Interviewer: A phenylalanine sits between an isoleucine and a tyrosine in a loop of the target, a pentapeptide repeat protein from Gemella. The binder facing it is a nanobody, numbered sequentially along its chain rather than by an antibody scheme.

Target: MRRANLQYANIKGAKLYAAVLEGANLKNIIFDNKTEYYKLYCPEQGAFIAYKKGLNNRIIKLLIPSDSKRVSSTRNCCRCDKAKVLEIKNFEGTIFYDEAWSTVAEDFCYKLGEWIYAGNFNEDRWYDSTGGIHFWMTEEEAKNIKNKRCRR

Starting nanobody: QVQLQESGGGLVQPGGSLRLSCAASGRTFSFAGVSWFRQAPGKEREFVATASLYTDYAFYADSVQGRFTVSRDNAKNTVYLQMNSLKPEDTAVYYCAINRSTPSGKDEQYWGQGTQVTVSS

Structure prediction before any mutation:
């Protein structure tokens, strides 16, 4: 469905997981509360806690502040333009670390207590592998990432 | 360099309490969290408890859940392990540990020398 013209399409009750909506025309699309993955997977407003995995299986706990831009496409992976690093730990939750390196951006390091910013944040939610700080809503989702499109 | 020193161990009767301290020196304060381990004679070192120094997260081994509590005093660069309702099976040398990343990106794990806890009639 990339670059498809879906203007006025009825997607009530559609199961959109992993659907490719990049570049699609969604103007006046008809959806309902049963249309899966059309709403944001993360909270649309307010501050919340999120998670991601760094190099060496370090779990990074993030604060996504209320003024952070946030989007998600048709998967559980989300993106934001800023976050604060609250905690870095091993998978078992028994050891804490002061840093964790990105698994995909070789020069990027998450440092405990610091704010991080994505100046290249892309507000077009239907692009999965694009600019932003990627995150998941639960530790378990972050630990079990298998889709490379969401690993940024 | 960061150095860790445990203290507060000793001999206590079953049902008693002890408070262990883990003091850090060599820096003002910069731990991500502190983990407590113990090793009884003839056994492997086992995890006891951990706490984040930035959030309210704490996690305890099943064998100590509800009896042990981790707390901290940031002004003193000290973390505490409050041990209540002690049992003979809690007898061990107790260690605190932290992990730090080096400029080279490798982990450095720092351990204290340990403090003996003996729970006996």
């Amino acid at each position: 469905m990339r670059r498809a013209n879906l203007q006025y399409a009825n997607i009530k009750g559609a199961k959109l997981y992993a659907a490719v909506l990049e570049g699609a025309n969604l103007k006046n699309i008809i959806f309902d509360n049963k249309t899966e993955y059309y709403k944001l997977y993360c909270p649309e407003q307010g501050a919340f806690i999120a998670y991601k995995k760094g190099l060496n299986n370090r779990i990074i706990k993030l604060l996504i502040p209320s003024d952070s831009k946030r989007v998600s496409s048709t998967r559980n992976c989300c993106r934001c333009d800023k976050a604060k690093v609250l905690e870095i730990k091993n998978f078992e939750g028994t050891i804490f670390y002061d840093e964790a390196w990105s698994t995909v951006a070789e020069d990027f390091c998450y440092k405990l207590g610091e704010w991080i910013y994505a100046g290249n944040f892309n507000e077009d939610r239907w692009y999965d592998s694009t600019g932003g700080i990627h995150f998941w809503m639960t530790e378990e989702e972050a630990k079990n990432i298998k889709n490379k499109r969401c690993r940024r | 360099q960061v150095q860790l020193q445990e203290s507060g161990g000793g001999l206590v009767q079953p049902g008693g309490s002890l408070r262990l301290s883990c003091a850090a020196s060599g820096r003002t304060f910069s731990f991500a969290g502190v983990s407590w381990f113990r090793q009884a004679p003839g056994k492997e070192r086992e995890f006891v408890a951990t706490a984040s120094l930035y959030t309210d997260y704490a996690f305890y081994a099943d064998s100590v859940q509800g009896r042990f509590t981790v707390s901290r005093d940031n002004a003193k660069n000290t973390v505490y392990l409050q041990m209540n309702s002690l049992k003979p099976e809690d007898t061990a040398v107790y260690y605190c540990a932290i992990n730090r990343s080096t400029p080279s990106g490798k982990d450095e794990q720092y351990w204290g020398q340990g403090t003996q806890v003996t729970v006996s009639s």

How do they meet?

Designer: That phenylalanine is the target's Phe96, and the binder's CDR1 and CDR2 gather around it, while CDR3 reaches the target's Tyr97, Asp98 and Arg58. Every structure and every change in binding here comes from computation, with no laboratory measurement.

Interviewer: What happens with leucine in place of Tyr54, isoleucine in place of Phe59, serine in place of Arg100 and arginine in place of Ser101?

Designer: Predicted binding is weaker than for the starting design, our incumbent. The CDR2 rings of Tyr54 and Phe59 rest on the target's Leu112 and Thr94, and Ser101 in CDR3 hydrogen-bonds to its Arg58 and Asp98. An arginine there might repel Arg58, but the variant has no reliable pose to check.

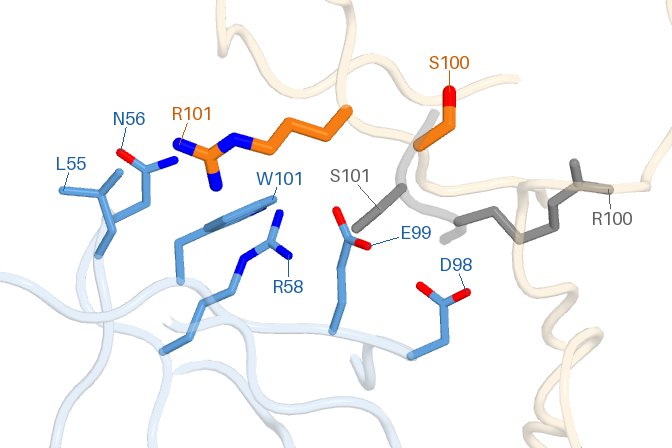
Arginine in place of Ser101 and serine in place of Arg100 near the target's Arg58 and Asp98, with old side chains gray, new ones orange and target residues blue. Throughout, dashed lines are the polar contacts of just the one model drawn; the discussion ignores those that don't recur across predictions.

Interviewer: And serine in place of Gly33, glutamate in place of Tyr57, leucine in place of Phe59 and tyrosine in place of Ser101?

Designer: That variant comes out far behind in the prediction, its placement uncertain. Tyr57 in CDR2 lies against the target's Glu87 and Phe96, so glutamate could bring like charges together. A ring might also crowd Ser101's polar contacts, though neither edit can be singled out.

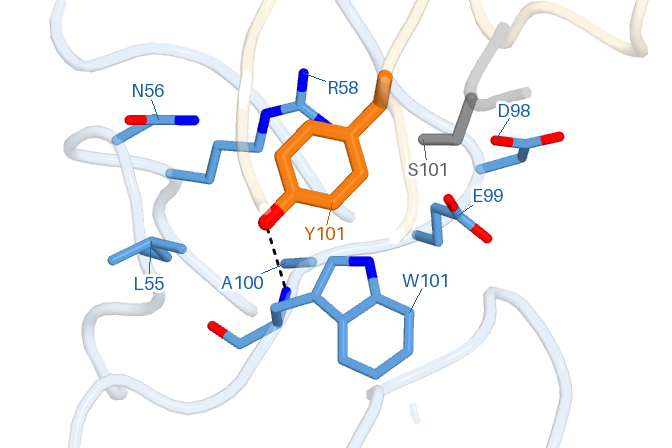
Tyrosine in place of Ser101, with the target's Arg58, Asp98 and Glu99.

Interviewer: What about just proline in place of Asn99, in CDR3?

Designer: It is predicted to impair binding. Asn99 leans on the target's Ile95 and Tyr97. Proline restricts the backbone, which may not suit the loop as it stands, but no dependable structure emerges.

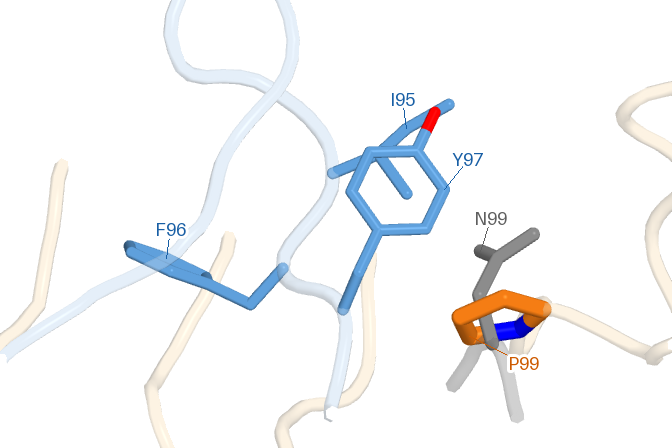
Proline in place of Asn99, beside the target's Ile95, Phe96 and Tyr97.

Interviewer: Suppose we take leucine in place of Ala32, lysine in place of Tyr54, alanine in place of Ser101 and asparagine in place of Asp107?

Designer: Predicted binding is much weaker, with no settled pose. Ala32 in CDR1 tucks against the target's Phe96 and Tyr97, where leucine may be too large. The CDR3 edits remove Ser101's hydroxyl and Asp107's charge, both of which engage the target's Arg58.

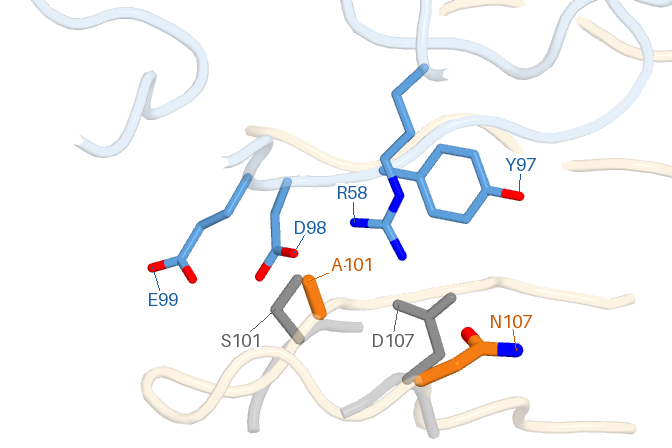
Alanine in place of Ser101 and asparagine in place of Asp107, laid onto the incumbent's pose near the target's Arg58 and Asp98.

Interviewer: How about leucine in place of Gly33, threonine in place of Ser52, histidine in place of Tyr54 and leucine in place of Phe59?

Designer: Together they are predicted to destabilize the complex greatly. The binder's Gly33 grazes the target's Phe96 and its Ser52 sits against that ring, so added bulk may not fit. Without a trustworthy pose, that remains an inference.

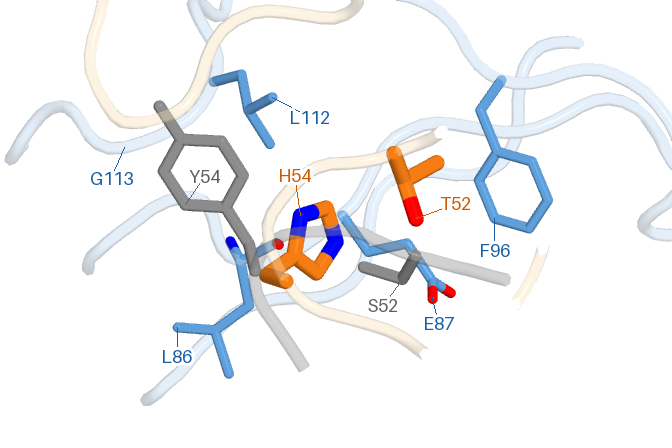
Histidine in place of Tyr54 and threonine in place of Ser52, with the target's Leu86, Phe96 and Leu112.

Interviewer: And phenylalanine in place of Tyr57?

Designer: It falls behind the incumbent in the prediction, and cannot be placed with confidence. The ring stays, but the hydroxyl goes, and Tyr57 hydrogen-bonds to the backbone of the target's Gly93. That suggests a polar group is useful here.

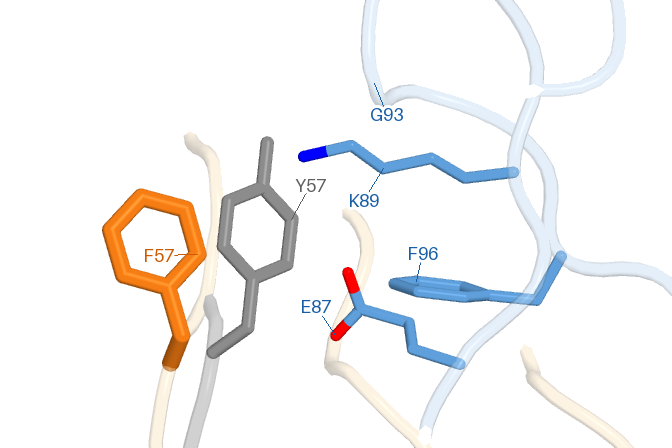
Phenylalanine in place of Tyr57, laid onto the incumbent's pose near the target's Glu87, Gly93 and Phe96.

Interviewer: What comes of isoleucine in place of Phe31, glycine in place of Ala32, threonine in place of Ala58 and proline in place of Asn99?

Designer: Weaker predicted binding, and an unresolved pose. The binder's Phe31 and Ala58 have no steady target contact, while glycine removes the methyl group facing the target's Phe96 and Tyr97. The proline already trails by itself, so the others' share is unclear.

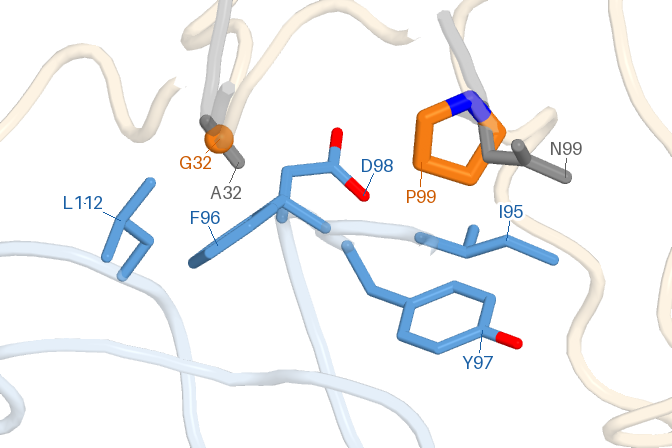
Glycine in place of Ala32 and proline in place of Asn99, with the target's Ile95, Phe96 and Tyr97.

Interviewer: What does tyrosine in place of Thr50 do?

Designer: The edit is predicted to destabilize the complex. Thr50 in CDR2 fits against the target's Thr94 and Phe96. A large ring probably lacks room there, although the modelled arrangement is too uncertain to show it.

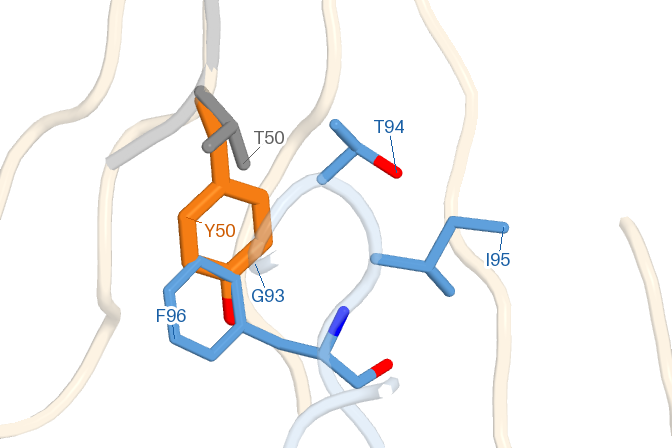
Tyrosine in place of Thr50, laid onto the incumbent's pose beside the target's Thr94 and Phe96.

Interviewer: And lysine in place of Phe59?

Designer: It is predicted to improve binding, and this variant becomes the incumbent. Where phenylalanine rests on the target's Thr94, lysine hydrogen-bonds to the backbone of its Glu92. A flexible, positive side chain plausibly suits this acidic, polar part of the loop. Elsewhere, the binder's Arg100 gains a salt bridge to the target's Asp98.

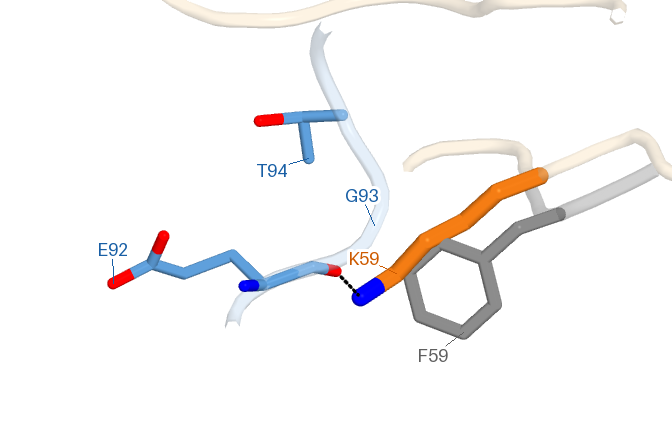
Lysine in place of Phe59, with the target's Glu92, Gly93 and Thr94.

Interviewer: Keeping Lys59, what about histidine in place of Tyr57, tyrosine in place of Asn99, proline in place of Asp107 and aspartate in place of Glu108?

Designer: The set is predicted to impair binding severely, leaving no credible pose. Proline cannot make Asp107's salt bridge to the target's Arg58, and histidine may fall short of the target's Gly93, which Tyr57 reaches. Either could contribute, as could the extra bulk against the target's Tyr97.

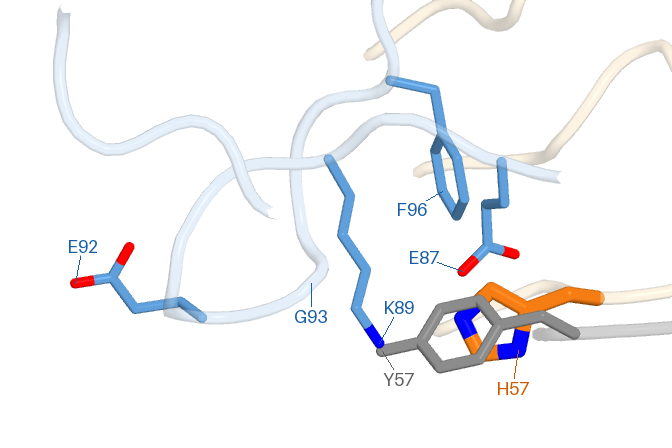
Histidine in place of Tyr57, near the target's Glu87, Gly93 and Phe96.

Interviewer: How does arginine in place of Tyr57 fare?

Designer: Predicted binding is weaker. Arginine forms a salt bridge with the target's Glu87, but approaches its positive Lys61 and gives up tyrosine's contacts with Gly93 and Phe96. The binder's Thr55 also loses its hydrogen bond to Glu87. New contacts elsewhere, including the binder's Gly105 with the target's Asn56, apparently do not compensate.

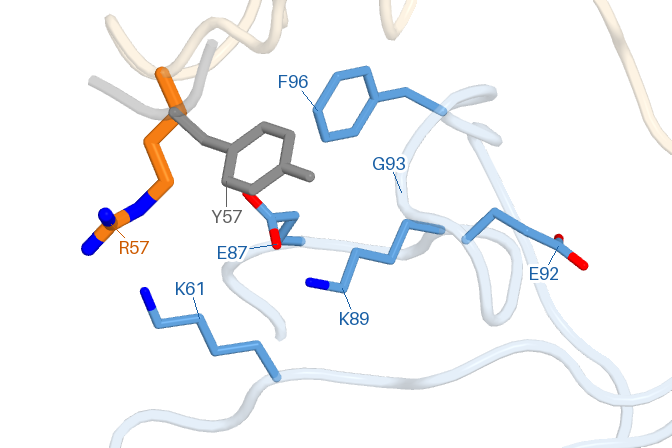
Arginine in place of Tyr57, with the target's Lys61, Glu87 and Phe96.

Interviewer: And arginine in place of Tyr57 together with proline in place of Asn99, asparagine in place of Ser101 and arginine in place of Ser104?

Designer: This variant comes out ahead in the prediction and takes over as incumbent. Ser104 in CDR3 has no steady contact, whereas arginine lies against the target's Leu55 and Glu106, hydrogen-bonds to Glu106's backbone, and bonds to its Asn56 through its own backbone. Pro99 and Asn101 keep contact with the target's Tyr97 and Asp98, respectively. Arg57 pairs with the target's Glu87 despite nearby Lys61 and Lys89, while Arg100's salt bridge disappears.

Interviewer: So is Arg104 responsible?

Designer: Its wider reach is a plausible reason, but no variant isolates it. Arg57 and Pro99 each trail when introduced singly, so their effect may depend on their company.

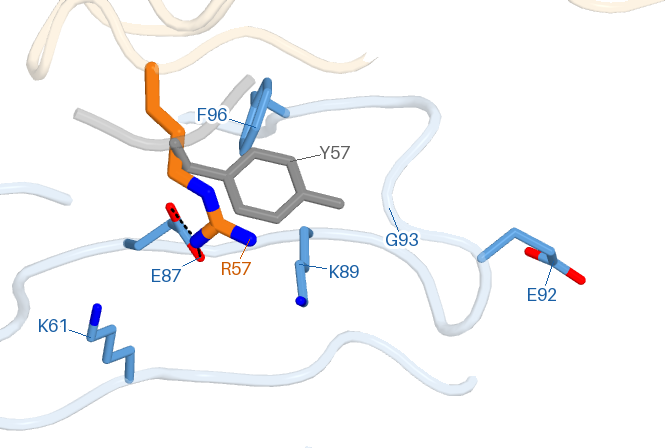
Arginine in place of Tyr57, with the target's Lys61, Glu87 and Lys89.

Interviewer: From there, what about glutamate in place of Tyr54, threonine in place of Lys59, glutamate in place of Thr102 and valine in place of Arg104?

Designer: Predicted binding is far weaker, and the pose is in doubt. Glutamate seems ill suited to Tyr54's contacts with the target's Leu86 and Leu112, or to Thr102's spot near its Glu99. Threonine and valine also lack the reach of Lys59 and Arg104. These effects cannot be separated.

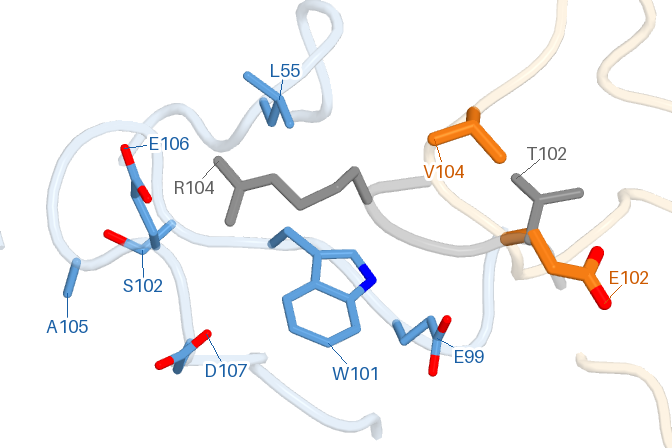
Valine in place of Arg104 and glutamate in place of Thr102, laid onto the incumbent's pose near the target's Leu55, Glu99 and Glu106.

Interviewer: What about methionine in place of Gln109, in CDR3?

Designer: It is predicted to stabilize the complex, giving a new incumbent. Glutamine only brushes the target's Ile95, while methionine settles against it, probably because a nonpolar chain suits isoleucine better than an amide does. The gain comes despite the binder's Thr50 losing a hydrogen bond to the target's Thr94 backbone.

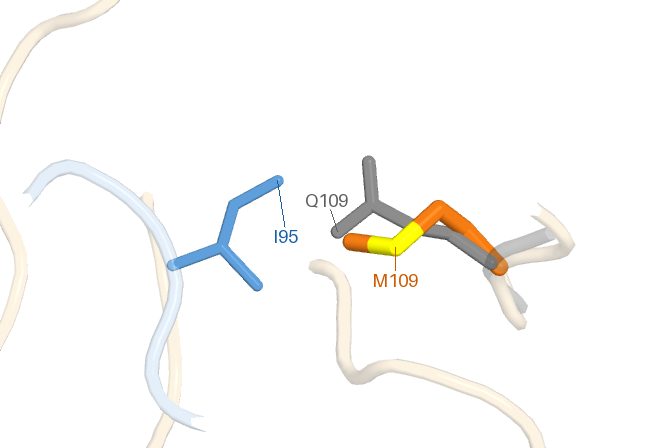
Methionine in place of Gln109, beside the target's Ile95.

Interviewer: And glycine in place of Ser30, in CDR1?

Designer: Predicted binding is essentially unchanged, so the incumbent stays. Both residues merely skim the target's Asp98, so the serine side chain seems to contribute little.

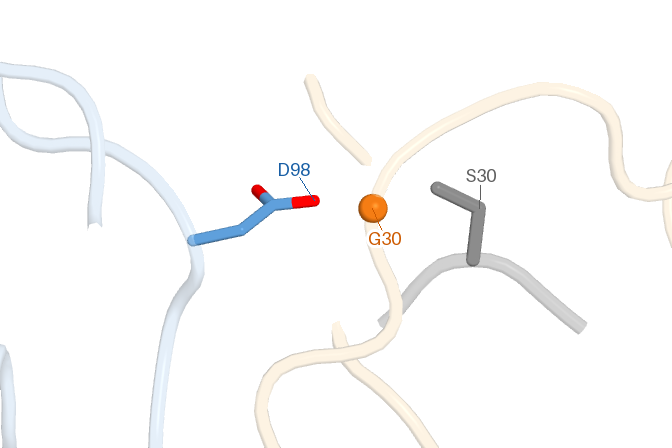
Glycine in place of Ser30, near the target's Asp98.

Interviewer: Which design is best overall?

Designer: The one carrying Arg57, Lys59, Pro99, Asn101, Arg104 and Met109. Its predicted binding is far stronger than the starting design's, though confidence in its interface is only moderate.

Its sequence: QVQLQESGGGLVQPGGSLRLSCAASGRTFSFAGVSWFRQAPGKEREFVATASLYTDRAKYADSVQGRFTVSRDNAKNTVYLQMNSLKPEDTAVYYCAIPRNTPRGKDEMYWGQGTQVTVSS

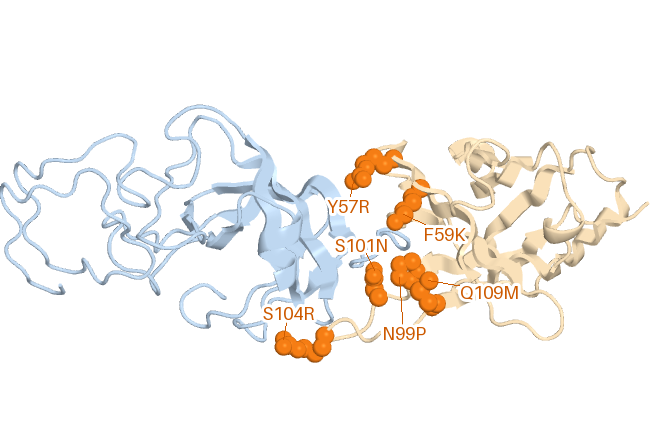
The whole final complex, with the target pale blue, the binder pale orange and side chains that differ from the start as orange spheres.

Interviewer: What does this target want from a binder?

Designer: The predictions favor small side chains at binder positions 32, 50 and 52 around the target's Phe96, with Ser35 and Phe47 holding its Thr94 and Tyr54 covering its Leu112. The clearest single gains are lysine at 59, reaching the target's Glu92 backbone, and nonpolar methionine at 109, against its Ile95. Arginine at 104, reaching the target's Leu55 and Glu106, is favored as part of a set with Arg57, Pro99 and Asn101.

They disfavor a large ring at 50, phenylalanine at 57, and adding Arg57 or Pro99 alone. More tentatively, since those edits come in groups, they argue against crowding the target's Phe96, replacing the binder's Tyr54, or putting acidic side chains near the target's Glu87 and Glu99.